The target is a PaaI family thioesterase: MPNIEKLKQFFAKDLFALSLGIEIVDIKEHQATCELILKETHYNAGGSVQGGVLFTLGDFAFAVASNSAGFLTVSLNNTISYFSPPKGNKLTATATRLNSTKRTCIYEVSLLDTYDTLVAKMTVTGYIKDIPLDVV

The starting nanobody, numbered sequentially along its chain, is: EVQLVESGGGLVQAGGSLRLSCAASGSISSVIEIGWYRQAPGKQRVVVASIDKDGDTGYSNSVKGRFTISRDNAKNTVYLQMNSLKPEDTAVYYCWLKRLSGIWYWGQGTQVTVSS

All structures and binding outcomes here are predictions from modeled complexes, not measurements.

The first step applies S50→T, K98→G and I103→F to the starting nanobody, the initial working design. S50 in CDR2 hydrogen-bonds to target Y115. In CDR3, K98 hydrogen-bonds to target Y43 and the G88 backbone, while I103 rests against target E40. The modeled complex suggests that these replacements greatly loosen binding, and they are dropped. No reliable pose emerges. Losing the lysine side chain is a plausible cause, though its effect is not isolated.

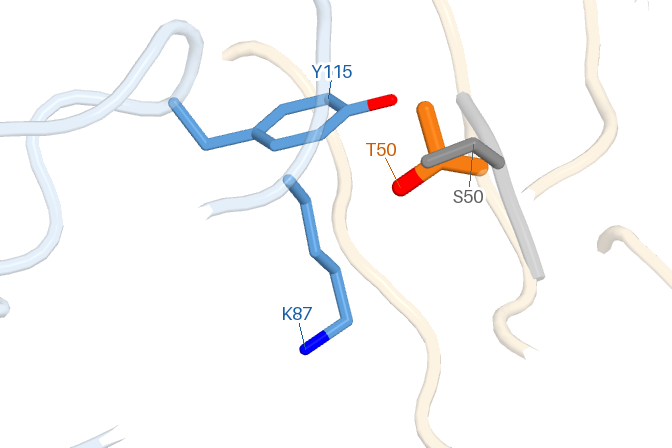
S50→T is overlaid on the earlier pose, with the old side chain gray, the new one orange, and target K87 and Y115 blue. Throughout, dashed lines are the polar contacts of just the one model drawn; the text goes by what most predictions agree on, which may be fewer bonds.

The second step combines E33→V in CDR1 with D56→Q and T57→D in CDR2. E33 lies against target K87 and hydrogen-bonds to the target's G88 backbone, while the other two only graze K87. This variant is predicted to be a much weaker binder than the working design and is set aside. Its placement is uncertain, but a valine side chain cannot supply glutamate's hydrogen bond, which may contribute.

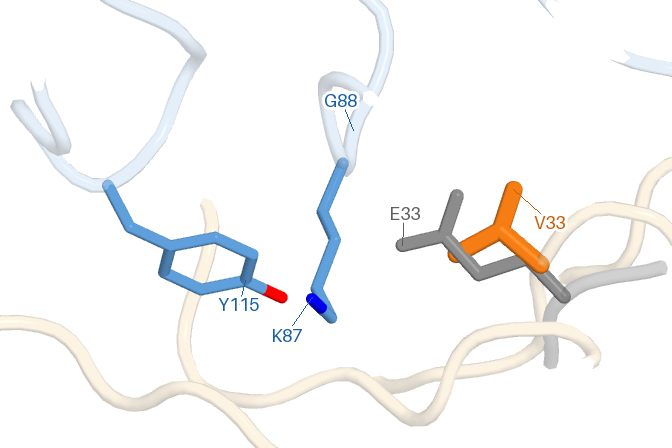
E33→V is overlaid on the earlier pose beside target K87, G88 and Y115.

Next comes G58→D, at a CDR2 glycine that brushes target K87 and Y115. The replacement makes predicted binding much weaker and is not kept. An acid near a lysine might seem favorable, but there is no dependable pose whose contacts could explain the loss.

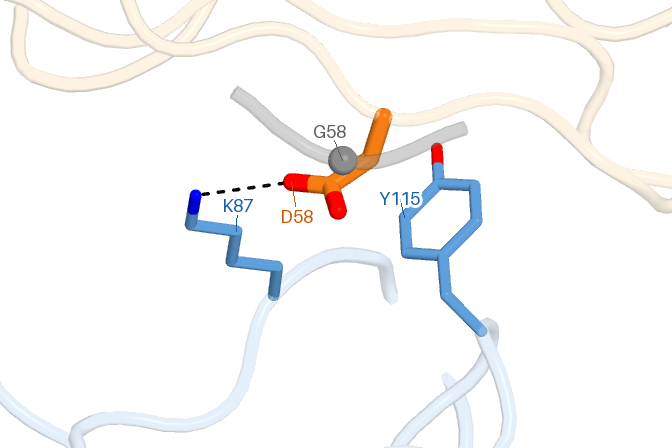
G58→D is shown with target K87 and Y115.

The fourth step, I103→S, changes the isoleucine resting on target E40. Relative to the working design, the variant is predicted to bind better, and it takes over. Serine scarcely reaches E40, but its neighbors adjust. Binder K98 gains a hydrogen bond to target N89, binder W104 shifts from target G88 and N89 to K39 and E40, and binder L100 leaves target G47. The gain may come from this rearrangement or from removing a hydrophobic group beside a carboxylate.

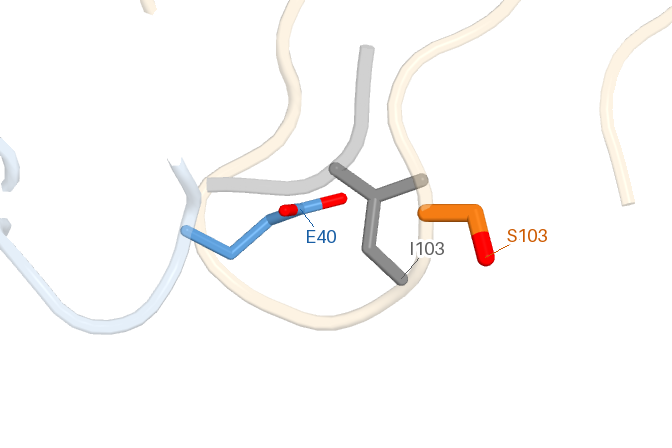
I103→S is shown beside target E40.

The fifth step is D52→S, at a CDR2 aspartate in marginal contact with target K87. In this binder, the replacement severely impairs predicted binding, so D52 stays. Serine holds no steady contact, although binder Y37 now leans on target N89 and binder N61 hydrogen-bonds to target D116. Charges attract at a distance, so the aspartate may matter more than its slight contact implies.

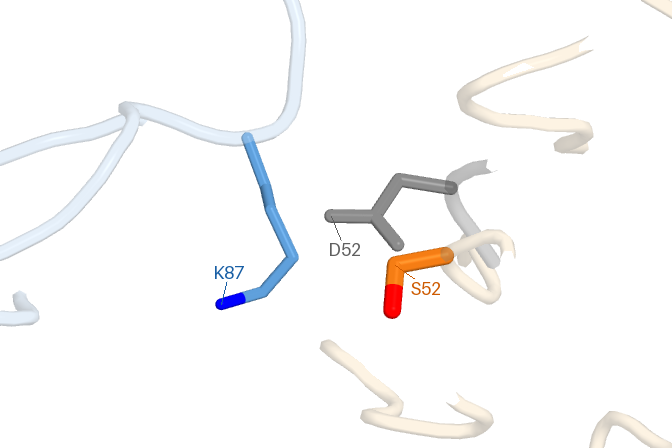
D52→S is shown near target K87.

The sixth step brings D52→T, G58→R and K98→F. D52 and G58 sit at the edge of target K87, while K98 hydrogen-bonds to target Y43, N89 and the G88 backbone. Modeling suggests far looser binding, and the working design stands. With no trustworthy pose, the reasons are conjectural: phenylalanine cannot make lysine's hydrogen bonds, and the surface facing K87 becomes more positive.

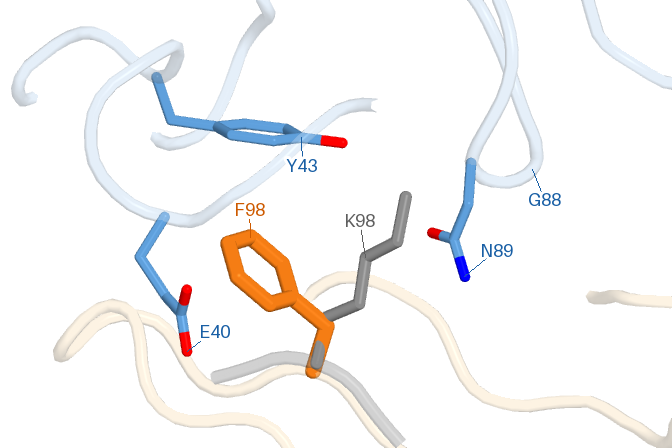
K98→F is overlaid on the earlier pose among target E40, Y43, G88 and N89.

The seventh step alters CDR3 with L100→F, S103→R and W104→Q. L100 now touches target A45, S103 grazes target E40, and W104 lies across target L38, K39, E40 and Y43. The variant is a stronger binder in the prediction and becomes the working design. F100 settles on target G46 and G47, R103 forms a salt bridge with target E40, and Q104 hydrogen-bonds to the target's L38 backbone. Elsewhere, binder D52 gains a salt bridge to target K87, and binder Y37 engages target N89 more fully as binder K98 releases it. Better charge pairing probably helps, though no single replacement can be credited.

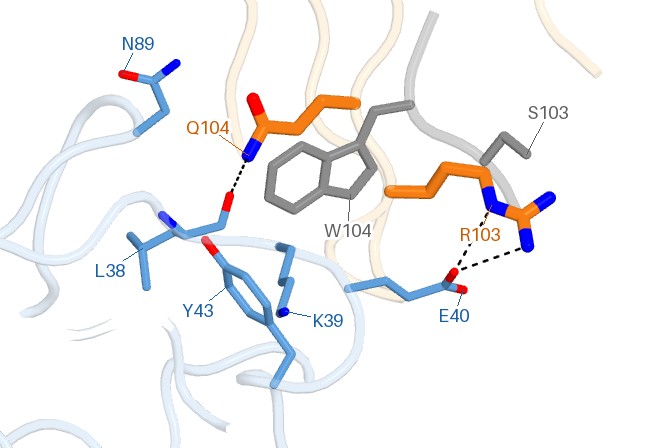
W104→Q and S103→R are shown with target L38, K39, E40, Y43 and N89.

The eighth step introduces E33→Q, T57→W and K98→W. E33 and K98 both hydrogen-bond to the target's G88 backbone, K98 also holds target Y43, and T57 skims target K87. Together the replacements make computed binding much weaker and are discarded. No convincing pose is found. The bulky indoles may fit poorly, or the lost charges may be needed around G88.

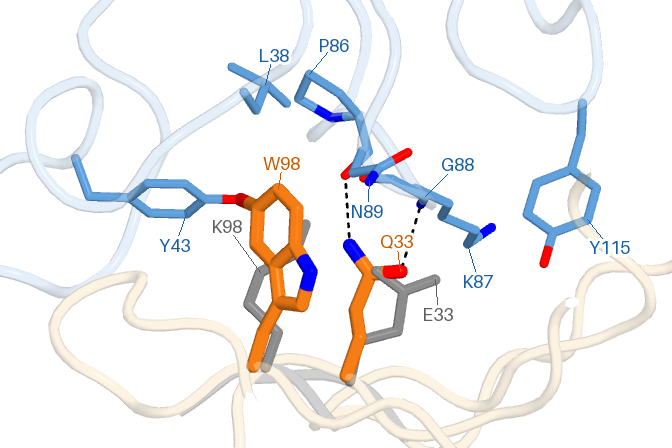
K98→W and E33→Q are shown with target residues including Y43, K87 and G88.

The ninth step makes G58→F, K98→T and R103→Y. The G58 backbone now hydrogen-bonds to target Y115, K98 bonds to target Y43 and G88, and R103 pairs with target E40. The variant is expected to bind far worse than the working design, which is retained. F58 lies against target K87 and Y115, T98 against target Y43, and Y103 against target E40. However, the old hydrogen bonds and salt bridge are gone, as is the bond from binder S101 to E40. Packing alone appears to be a poor substitute for these polar interactions.

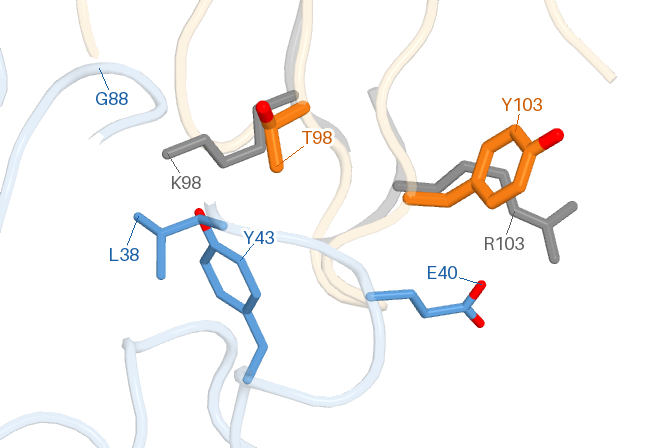
K98→T and R103→Y are shown with target L38, E40, Y43 and G88.

The tenth step joins I28→L and I32→D in CDR1 with G58→D. I28 has no lasting target contact, I32 rests on target Y43 and G47, and G58 bonds through its backbone to target Y115. Introduced into this binder, the replacements improve predicted binding, and all are carried forward. D58 fits against target K87 and Y115 and forms a salt bridge with K87. Neither L28 nor D32 holds onto the target, and binder F100 and S101 lose packing contacts.

The salt bridge is an appealing explanation, yet G58→D alone was strongly unfavorable in the third step. Its value may depend on the CDR3 changes adopted since then, or the CDR1 replacements may supply the benefit.

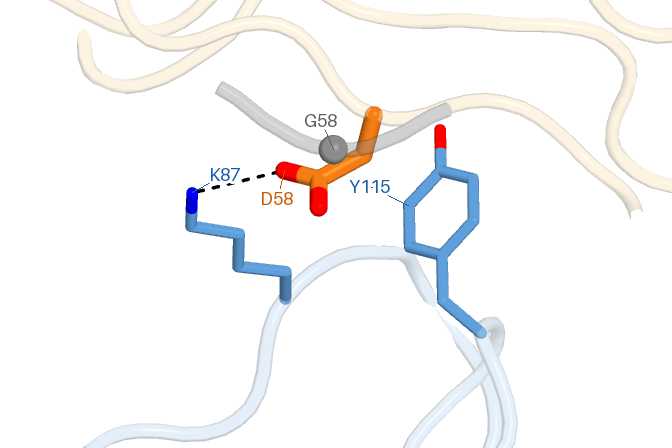
G58→D is shown beside target K87 and Y115.

The eleventh step tries E33→Y, F100→T and S101→M. E33 still contacts target K87 and G88, F100 now only brushes target Y43 and G47, and S101 hydrogen-bonds to target E40. The model points to much looser binding, so none is kept. The pose is unresolved, but losing both the glutamate and the serine hydroxyl could remove polar anchors on separate loops.

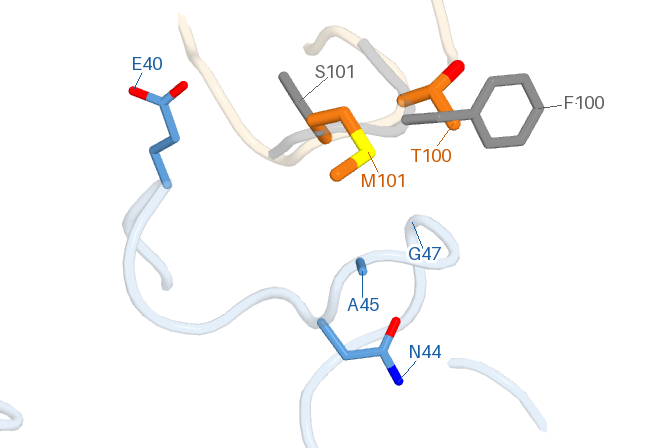
S101→M and F100→T are shown with target E40, N44, A45 and G47.

The twelfth step changes the same residues, with the same prior contacts, through E33→R, F100→Y and S101→D. The result is predicted to be a far weaker binder and is rejected. It has no reliable placement. Repulsion is a reasonable guess, since arginine would approach target K87 and aspartate would approach target E40.

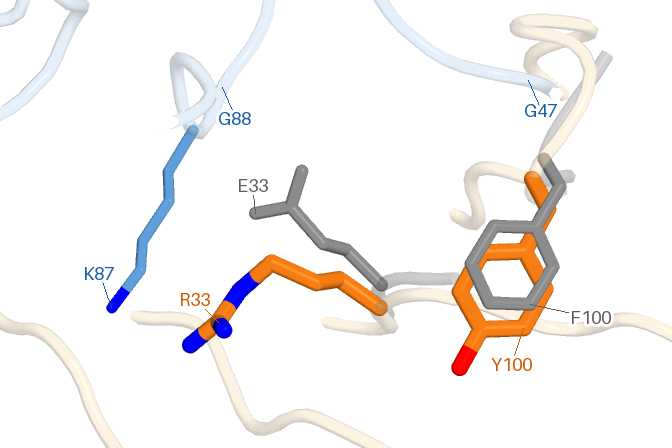
E33→R and F100→Y are shown with target G47, K87 and G88.

The thirteenth step comprises Y59→E, S101→T and Q104→Y. Y59 in CDR2 lightly touches target Y115, S101 bonds to target E40, and Q104 bonds to the target's L38 backbone. These replacements make modeled binding much weaker, leaving the working design unchanged. Larger side chains might disturb the CDR3 hydrogen bonds, but without a credible pose the cause stays open.

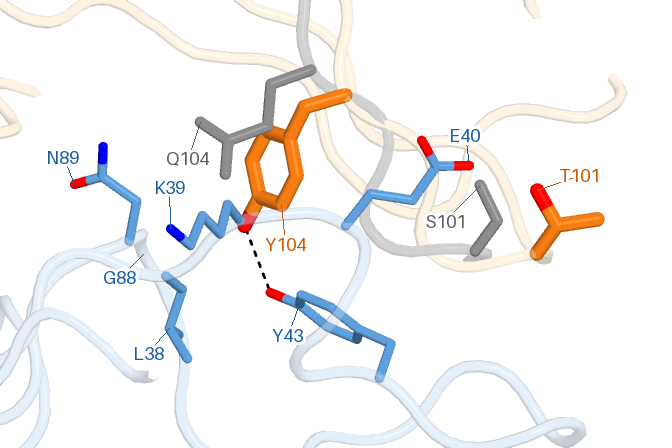
Q104→Y and S101→T are shown with target residues including L38, K39, E40 and Y43.

The fourteenth step is K98→D, at the lysine that lies against target Y43 and hydrogen-bonds to it. Relative to the working design, it is predicted to bind far worse, so K98 stays. No firm pose results. Lysine's reach and positively charged, hydrogen-donating tip probably suit this site, consistent with the poor showing of every variant carrying G, F, W or T here.

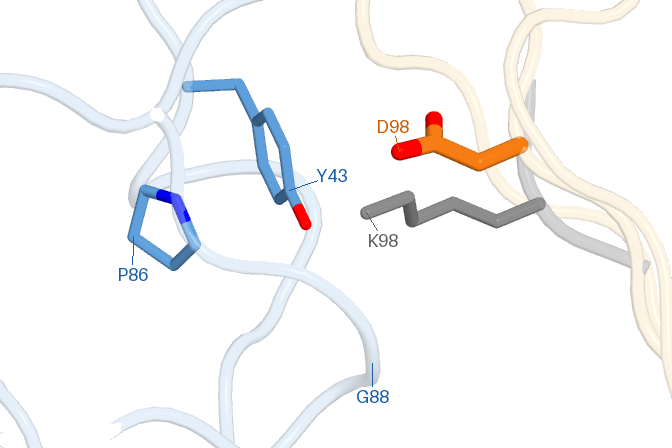
K98→D is shown with target Y43, P86 and G88.

The fifteenth step applies D58→R, R103→G and Q104→P. D58 pairs with target K87, R103 leans on target E40, and Q104 bonds to the target's L38 backbone. In this binder, the replacements sharply impair predicted binding and are dropped. R58 puts a positive charge close to K87, G103 hardly reaches E40, and P104 meets target K39 and E40 without glutamine's hydrogen bond. Binder K98 and F100 gain bonds to the target's G47 backbone, but those from binder K98 to target Y43 and binder S101 to target E40 disappear. Repulsion and a rearranged CDR3 may both contribute.

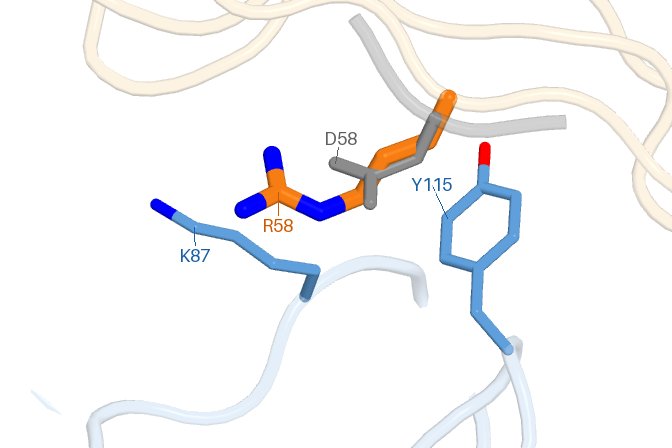
D58→R is shown with target K87 and Y115.

The sixteenth step, F100→H, exchanges a ring that only skims target Y43 and G47. The modeled complex suggests essentially unchanged binding, and F100 is retained. Histidine just reaches G47, and binder S101 loses its hydrogen bond to target E40. Position 100 appears peripheral in this design, and the S101 bond may be dispensable.

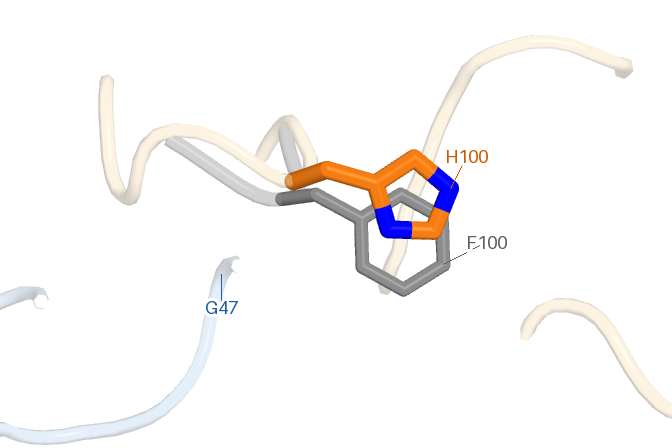
F100→H is shown beside target G47.

The best design overall comes from the tenth step and is predicted to bind far better than the start, with a confidently modeled interface. It carries I28→L, I32→D, G58→D, L100→F, I103→R and W104→Q: EVQLVESGGGLVQAGGSLRLSCAASGSLSSVDEIGWYRQAPGKQRVVVASIDKDGDTDYSNSVKGRFTISRDNAKNTVYLQMNSLKPEDTAVYYCWLKRFSGRQYWGQGTQVTVSS

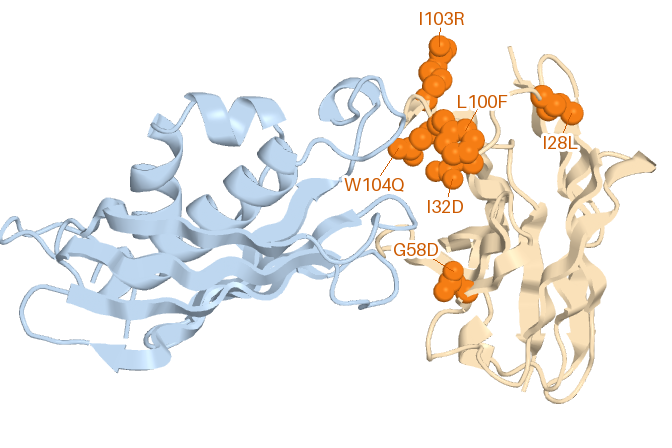
The whole final complex shows the target in pale blue, the binder in pale orange, and side chains differing from the start as orange spheres.

The predictions favor a binder that matches this target's charges and hydrogen-bonds to its exposed loop backbone. Target K87 is best met by acids: binder D52 and D58 form salt bridges to it, while binder E33 lies alongside and bonds to the target's G88 backbone. D58 is favored only in the later sequence context. Binder position 98 calls for lysine against target Y43, and single replacements support K98 and D52 most directly.

Near target E40 and L38, the preferred binder combination is polar, with S101, R103 and Q104, while position 100 accepts phenylalanine or histidine. Binder Y37 and W96 meet target N89, and binder V47 and S50 meet target Y115, though none of these is tested alone. The predictions argue against positive charge facing target K87, negative charge facing target E40, and trading the polar anchors at binder positions 33, 52 and 98 for uncharged side chains.